# Side-chain swaps in a minibinder against a Paenibacillus DUF2642 protein

A tyrosine on a β-strand is the centrepiece of this site on the DUF2642 domain-containing protein from Paenibacillus. Its backbone pairs with the first strand of a 69-residue minibinder, while its side chain meets the binder's first helix. Around it lie phenylalanines, an isoleucine, a histidine and several charged residues.

Target sequence: MRSFLKPSRMTLMERLALHVKKDIALEAKDFSSEPGVLQKVGLHFIKVEEQYFIPGSLQEIVLLGTPPKHTGSNVVVRSTYRGNITGKILRTGTDFVELLIPTTEEDERDWVLIPYINVISIEKS

Starting binder sequence: GLIIKGEFKTEEELEAFMRAVLEDMKENGKASEEQLKEAKEAFKKAGSKYFPESRTERVFDKVVKELFQ

In silico complex, binder last:
């Protein structure tokens, strides 16, 4: 039906756990983090450097490092916090979408996880 | 120093988060009396937007008692 979503059984926290020891940046309604090493993903927290964050407060997570080279479908994600986001979908989990979002620099893309609580819709474009 | 950030929607959410953080600190050997005192103040500050500091302190003291006896 919606195969372009690339569904998986992975939760956001399980997906983040695969990025432990790599750099991330967190964006939330009331706070953000500087880029830092993801130290640990617990049941109720995300630890970046020496800082503990509540997962439920996150609007998006930027995965730093070299993004995958595989192409997915172009999509438009309508978000609750920054409007429409156009990019290439990499996967969806049980509670998040993973995107490559082009930047103003031609060879650069933002590698982003967005929790479904902050997603209104995902449409193929 | 210990930095705690987030949005606490219920006391149950605060307690679950607090317990998980304190367990992680204990696991990493960061549970001296001074470190627990600093953690209490960090939780009180982080929670003050959502709960009276006295309520957060009571939850903290309960969790510490349960984890450290």
């Amino acid at each position: 039906m919606r195969s372009f979503l690339k569904p998986s059984r992975m939760t956001l926290m399980e997906r983040l756990a695969l990025h432990v020891k790599k750099d991330i940046a967190l964006e939330a309604k009331d706070f953000s983090s500087e880029p830092g090493v993801l130290q640990k993903v617990g049941l109720h927290f995300i630890k970046v450097e020496e800082q503990y964050f509540i997962p439920g407060s996150l609007q998006e997570i930027v995965l730093l490092g070299t993004p995958p080279k595989h192409t997915g479908s172009n999509v438009v994600v309508r978000s609750t916090y920054r409007g429409n986001i156009t990019g290439k979908i990499l996967r969806t989990g049980t509670d998040f979408v993973e995107l490559l979002i082009p930047t103003t620099e031609e060879d650069e893309r933002d590698w982003v996880l967005i929790p479904y609580i902050n997603v209104i819709s995902i449409e193929k474009s | 120093g210990l930095i705690i950030k987030g949005e606490f929607k219920t006391e149950e959410e605060l307690e679950a988060f607090m317990r998980a953080v304190l367990e992680d600190m204990k696991e990493n050997g960061k549970a001296s009396e001074e470190q627990l005192k600093e953690a209490k103040e960090a939780f009180k500050k982080a929670g003050s937007k959502y709960f009276p500091e006295s309520r957060t302190e009571r939850v903290f003291d309960k969790v510490v008692k349960e984890l450290f006896q």

All structures and outcomes described here come from computation, with no experimental measurement. Each design applies one or more swaps to the parent sequence, meaning the best binder so far, and is compared with it.

## 1. K5->Y/F8->N/D24->H

Binder K5, in the first strand, lies against target F31 and F53, and loop residue F8 rests on target I54. In the first helix, D24 forms salt bridges with target K40 and K47, touches F45 and hydrogen-bonds to Y52. With all three swapped, the modelled interface deteriorates.

Y5 reaches target A28, F53, S57 and L58, but N8 only grazes I54. H24 keeps the hydrogen bond to Y52 without either salt bridge, and binder E27 also loses its bridge to K40. These losses may outweigh the new contacts, although no single swap can be blamed.

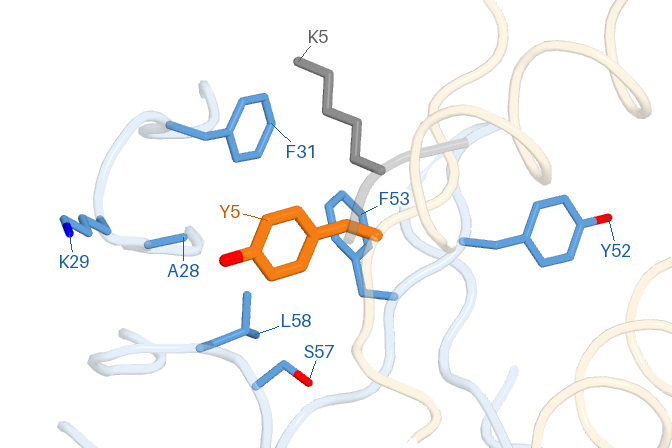
K5->Y is shown with the old side chain in gray, the new one in orange, and target residues including A28, F31, F53, S57 and L58 in blue. The close-ups each come from a single predicted structure, whose polar contacts are dashed; some don't hold up in repeat predictions, and the text doesn't count them.

## 2. F17->Y

This swap adds a hydroxyl to binder F17, a first-helix residue nestled among target F45, Y52, F53 and I54. The design ranks lower than the parent sequence.

Y17 touches only target H44 and I54. Elsewhere, binder A16 loses H44 and I3 gains F31. The polar hydroxyl probably fits poorly in the aromatic cluster and shifts the ring away from it.

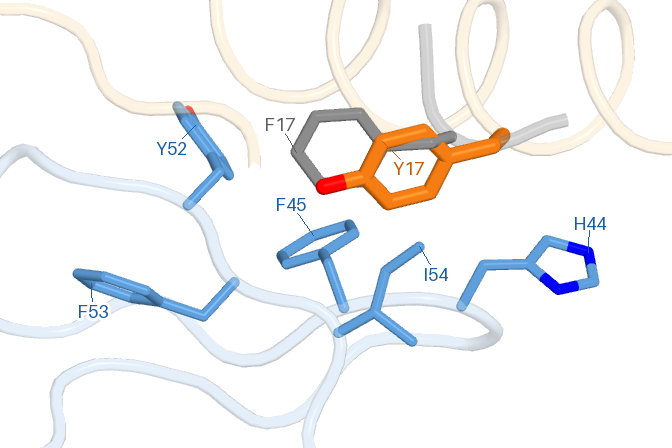
F17->Y appears with target H44, F45, Y52, F53 and I54.

## 3. I3->F

Binder I3 leans on target Q51 and pairs through its backbone with Y52. Phenylalanine in its place leaves the ranking essentially unchanged.

F3 keeps those interactions and extends to target F31 and F53, while binder K5 loses its contact with F31. The ring may largely be taking over surface that was already covered.

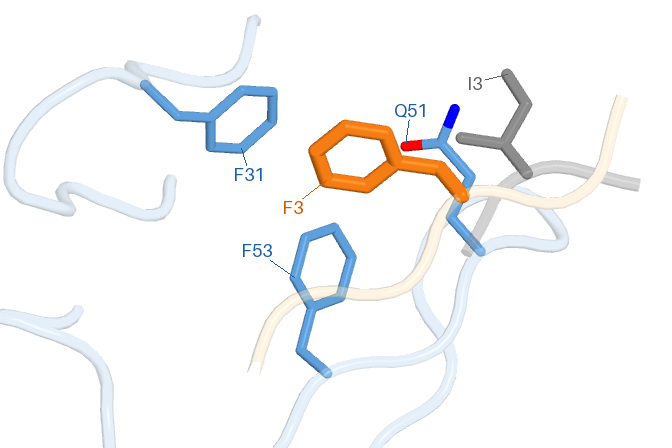
I3->F is drawn beside target F31, Q51 and F53.

## 4. K5->N

Asparagine replaces binder K5, which covers target F31 and F53 and makes backbone hydrogen bonds to Y52 and I54. The design ranks about level with the parent sequence.

N5 retains only the F31 contact and the backbone bond to I54. That the losses cost so little suggests that lysine contributes only modestly on this nonpolar patch.

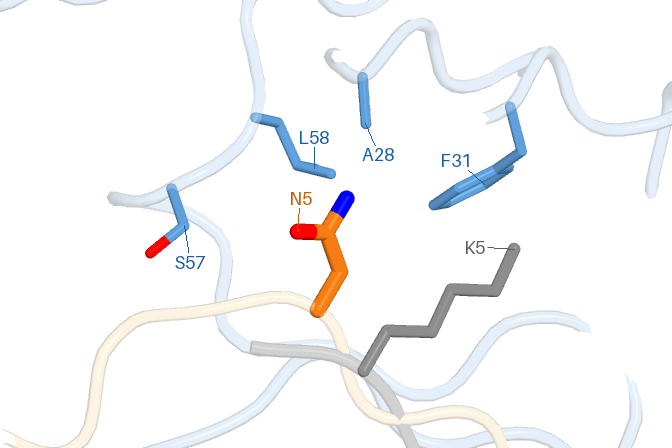
K5->N is shown near target A28, F31, S57 and L58, with the old binder superimposed on the new pose.

## 5. A16->R

In the binder's first helix, the small A16 sits against target H44. Exchanging it for arginine makes no appreciable difference to the ranking.

R16 hardly reaches H44. Its long, flexible side chain presumably turns toward solvent, where it neither helps nor interferes.

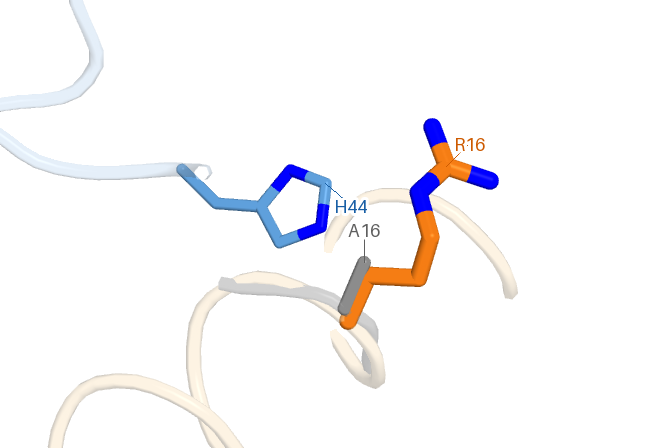
A16->R is seen next to target H44.

## 6. A20->M

One helical turn along, binder A20 contacts target H44 and F45. When it becomes methionine, the modelled interface deteriorates sharply.

No reliable bound arrangement is predicted, so there are no new contacts to interpret. One possibility is that this target loop cannot accommodate a long nonpolar side chain.

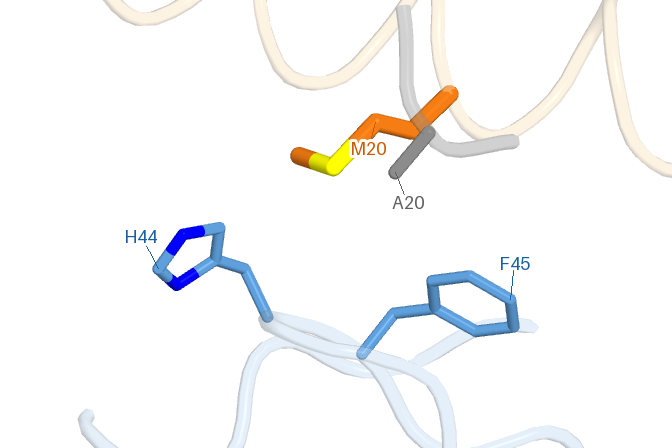
A20->M is displayed with target H44 and F45.

## 7. A20->E

The same binder alanine, against target H44 and F45, now becomes glutamate. The modelled interface improves, and this design becomes the parent sequence.

E20 lies along target G42, L43 and F45 and hydrogen-bonds to the backbone of L43 and H44, as well as to the H44 side chain. A carboxylate is a good acceptor for the backbone NH groups of a loop. Since methionine is similar in length, the gain probably comes from these polar bonds more than from filling space.

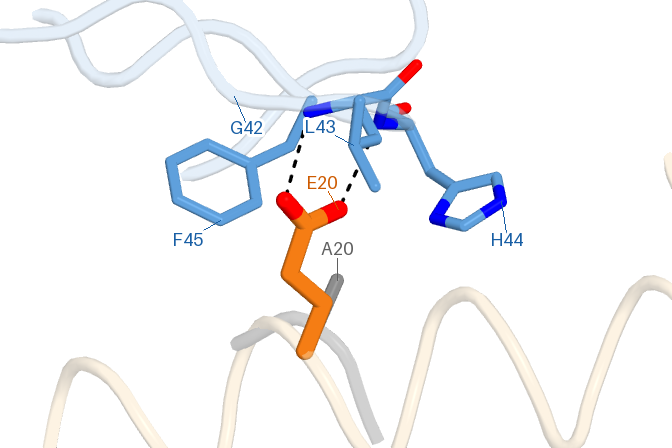
A20->E is shown at the target loop comprising G42, L43, H44 and F45.

## 8. L2->S/I4->E/E20->R

Binder L2 rests on target Y52, I4 just brushes it, and E20 bonds to the target's L43 and H44. The triple swap ranks far lower than the parent sequence.

The binder can no longer be placed with confidence. Arginine cannot accept hydrogen bonds as glutamate does, and the other swaps remove nonpolar side chains near Y52. Either effect could contribute, and this design does not separate them.

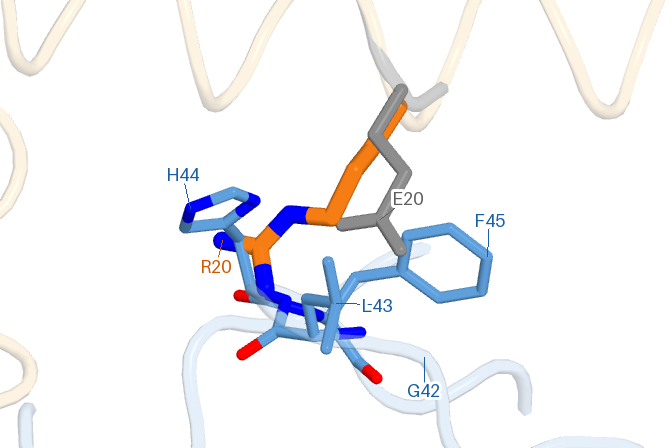
E20->R is drawn with target G42, L43, H44 and F45, the variant overlaid on the earlier design's pose.

## 9. N28->E

Binder N28, further along the first helix, makes only glancing contact with target K47. With glutamate here the ranking holds steady, and the swap is not retained.

E28 forms a salt bridge with K47 but also comes close to the negatively charged target E50. Attraction and repulsion plausibly cancel.

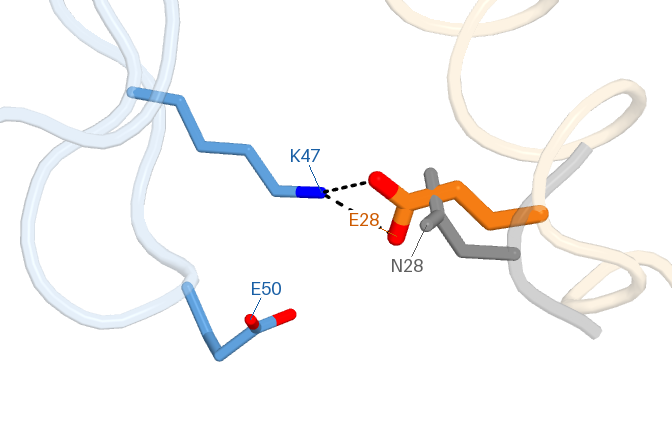
N28->E appears alongside target K47 and E50.

## 10. I3->F/I4->S/E20->K

In the binder strand, I3 engages target Q51 and the Y52 backbone, and I4 skims Y52. In the helix, E20 holds the loop around target H44. Swapping all three causes a large deterioration of the modelled interface.

The prediction yields no dependable complex. I3->F alone is neutral in design 3, on the earlier parent sequence, so suspicion falls on the other swaps. Lysine at position 20 reverses the charge and removes the acceptor group, but an effect of S4 cannot be excluded.

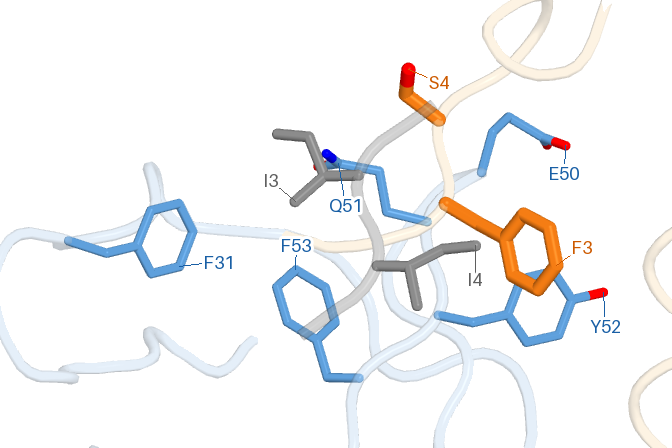
I3->F and I4->S are shown with target F31, E50, Q51, Y52 and F53.

## 11. L2->F

Near the binder's N-terminus, loop residue L2 lies against target Y52. The phenylalanine design ranks lower.

F2 still touches Y52, so the contacts do not explain the drop.

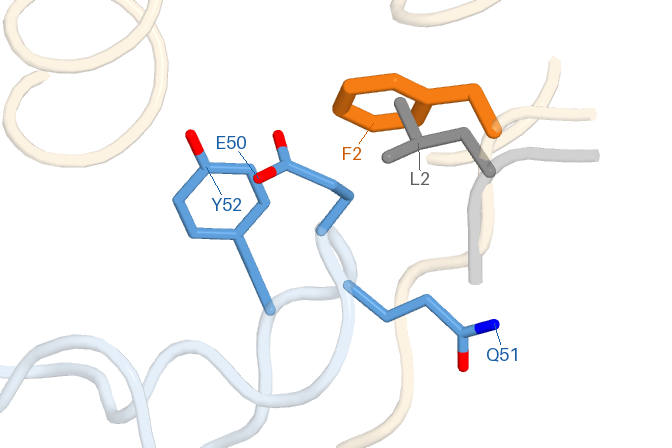
L2->F is pictured near target E50, Q51 and Y52.

## 12. I3->L/F17->W/D24->Y

Binder I3 runs beside target Q51 and Y52, and F17, in the current parent sequence, contacts H44, F45 and I54. Binder D24 bridges target K40 and K47 and hydrogen-bonds to Y52. Together, these swaps rank far lower.

The binding geometry is left unresolved. Tryptophan and tyrosine may crowd the helix face, and Y24 lacks the charge needed for the salt bridges. This agrees with designs 1 and 2, though the individual contributions are unknown.

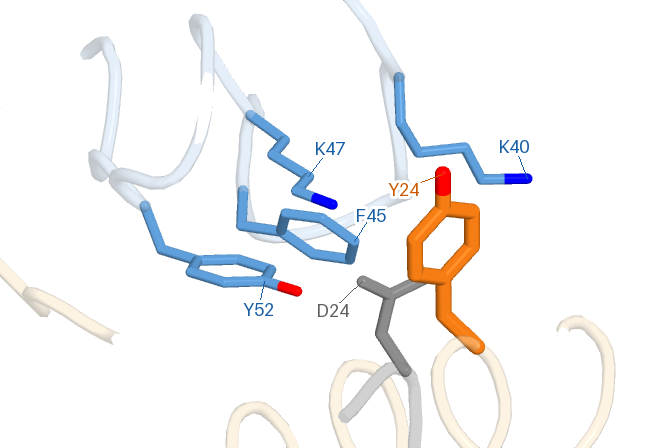
D24->Y is drawn among target K40, F45, K47 and Y52.

## 13. E20->Y

Tyrosine replaces binder E20, which follows the target loop from G42 to F45 and hydrogen-bonds to L43 and H44. The modelled interface deteriorates severely.

No trustworthy placement of the binder emerges. As with methionine, the likely problem is bulk without a carboxylate to engage the loop. This swap alone shows that a change at position 20 can be enough to disrupt the predicted complex.

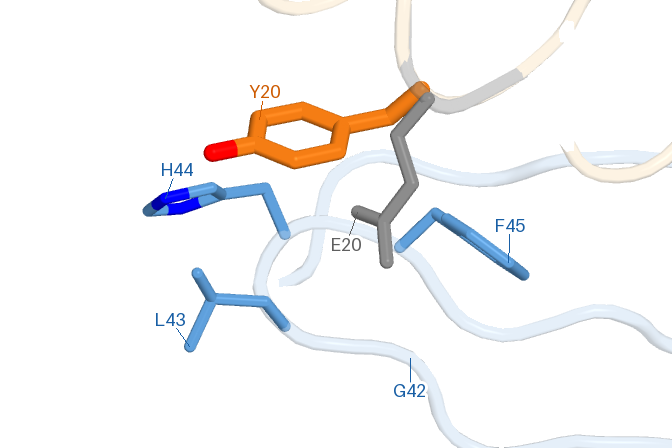
E20->Y is shown beside target G42, L43, H44 and F45.

## 14. V21->Y

Binder V21 projects from the first helix onto target F45 and Y52. Enlarging it to tyrosine gives a design that ranks much lower.

Y21 keeps Y52 but loses F45, and binder I3 and K5 both lose their backbone bonds to Y52. At target S57, binder K5 gains a hydrogen bond while E7 loses contact. The larger ring appears to pry the paired strands apart, so a helix swap can have costs well beyond its own position.

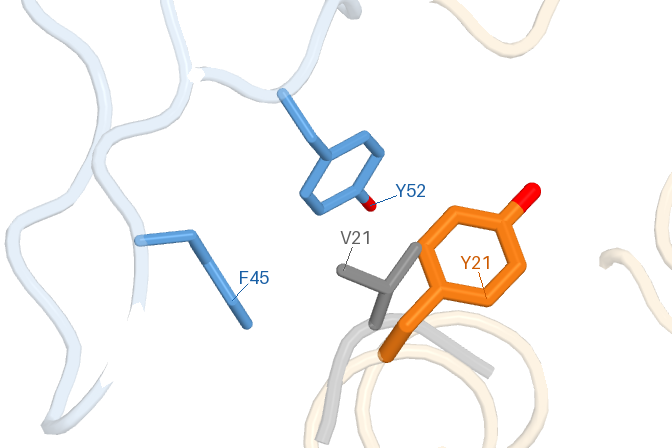
V21->Y appears with target F45 and Y52.

## 15. E20->D

This swap shortens binder E20, the partner of target G42 through F45, by one methylene. The ranking is about the same, and the parent sequence keeps glutamate.

D20 hydrogen-bonds to both the backbone and side chain of H44 and touches F45, but no longer reaches G42 or L43. A carboxylate at H44 thus seems to matter more than the exact length of the side chain.

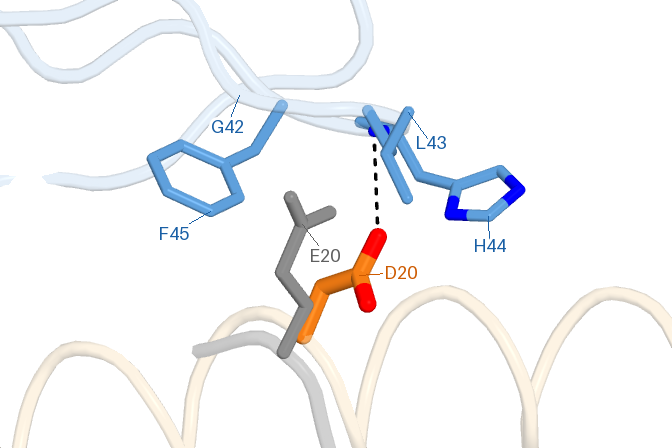
E20->D is displayed against target G42, L43, H44 and F45.

## 16. L2->V/I3->T/E20->D

Smaller residues replace binder L2 on target Y52, I3 along Q51 and Y52, and E20 at the H44 loop. The design ranks on a par with the parent sequence, which stays in place.

V2 has no consistent target contact, T3 preserves the Q51 contact and the backbone pairing with Y52, and D20 behaves as in design 15. Position 3 probably serves mainly through its backbone, and the L2 contact looks dispensable in this combination.

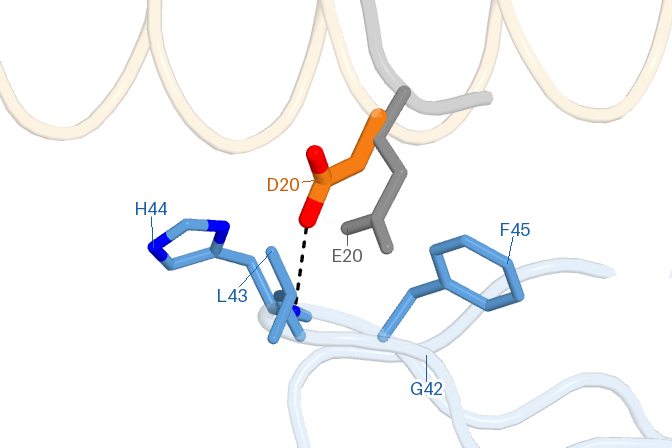
E20->D, one of the three swaps, is shown with target G42, L43, H44 and F45.

## 17. K5->Y

Binder K5 lies across target F31 and F53, with its backbone bonded to Y52 and I54. With tyrosine as the only swap, the modelled interface improves greatly, and Y5 joins E20 in the parent sequence.

Y5 keeps all these interactions and adds target A28, S57 and L58, while binder E7 gains a backbone hydrogen bond to S57. A broad aromatic ring likely covers this mostly nonpolar patch better than a flexible, charged lysine. Design 1 contains the same swap, which suggests that F8->N, D24->H or both mask its benefit there, although that design also lacks E20.

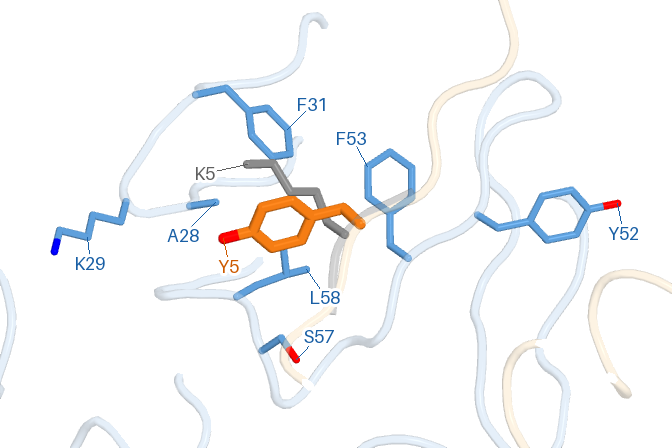
K5->Y is drawn with target A28, K29, F31, Y52, F53, S57 and L58.

## 18. I4->V/K49->E/V59->I

Binder I4 has only marginal contact with target Y52. In this parent sequence, neither binder K49, in a loop, nor V59, in the third helix, touches the target consistently. The design ranks higher, and all three swaps are kept.

V4 settles against Y52, as does binder F17, and E49 forms a salt bridge with target K29. I59 still has no stable target contact. Closer packing and the new charge pair are both plausible causes, but no swap is tested alone.

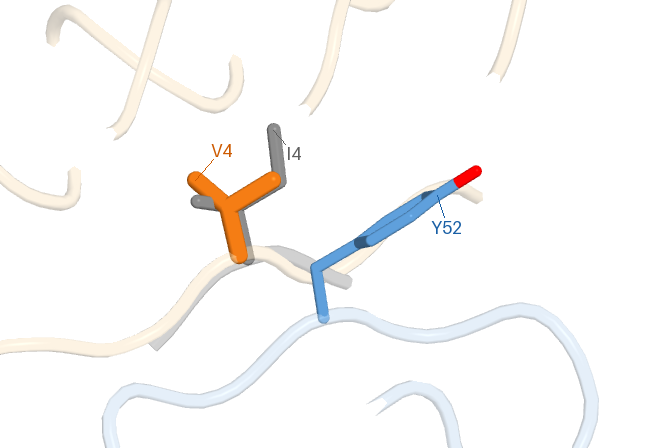
I4->V is shown next to target Y52.

## The final design and what the target favors

Design 18 is the best overall. It carries I4->V/K5->Y/A20->E/K49->E/V59->I, ranks far higher than the starting binder and has a confidently predicted interface.

Final binder sequence: GLIVYGEFKTEEELEAFMREVLEDMKENGKASEEQLKEAKEAFKKAGSEYFPESRTERIFDKVVKELFQ

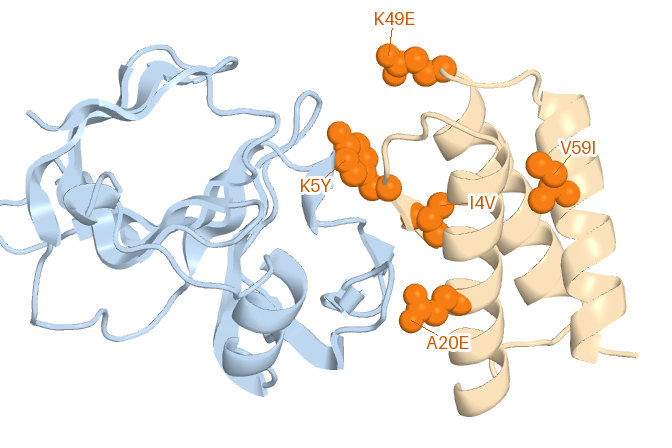
The whole final complex is shown with the target in pale blue, the binder in pale orange, and side chains that differ from the start as orange spheres.

The predictions favor a binder that pairs a strand with the backbone of target Y52 and I54, through binder positions 3 and 5, and lays a helix across target H44, F45 and Y52. The clearest side-chain preferences are for tyrosine at binder position 5, covering the target patch of A28, F31, F53, S57 and L58, and for glutamate or aspartate at position 20, hydrogen-bonding to the target's H44 loop.

On the binder helix, they also favor keeping phenylalanine at 17 and a compact valine at 21. An acid at 24 facing target K40 and K47, another at 49 facing target K29, and nonpolar residues at 4 and 8 appear useful, though the evidence comes only from combined swaps. Binder positions 3, 16 and 28 tolerate the single swaps tried.

The changes to avoid, according to the models, are bulky uncharged residues at binder position 20, probably positive ones there too, tyrosine at 17 or 21, and phenylalanine at 2.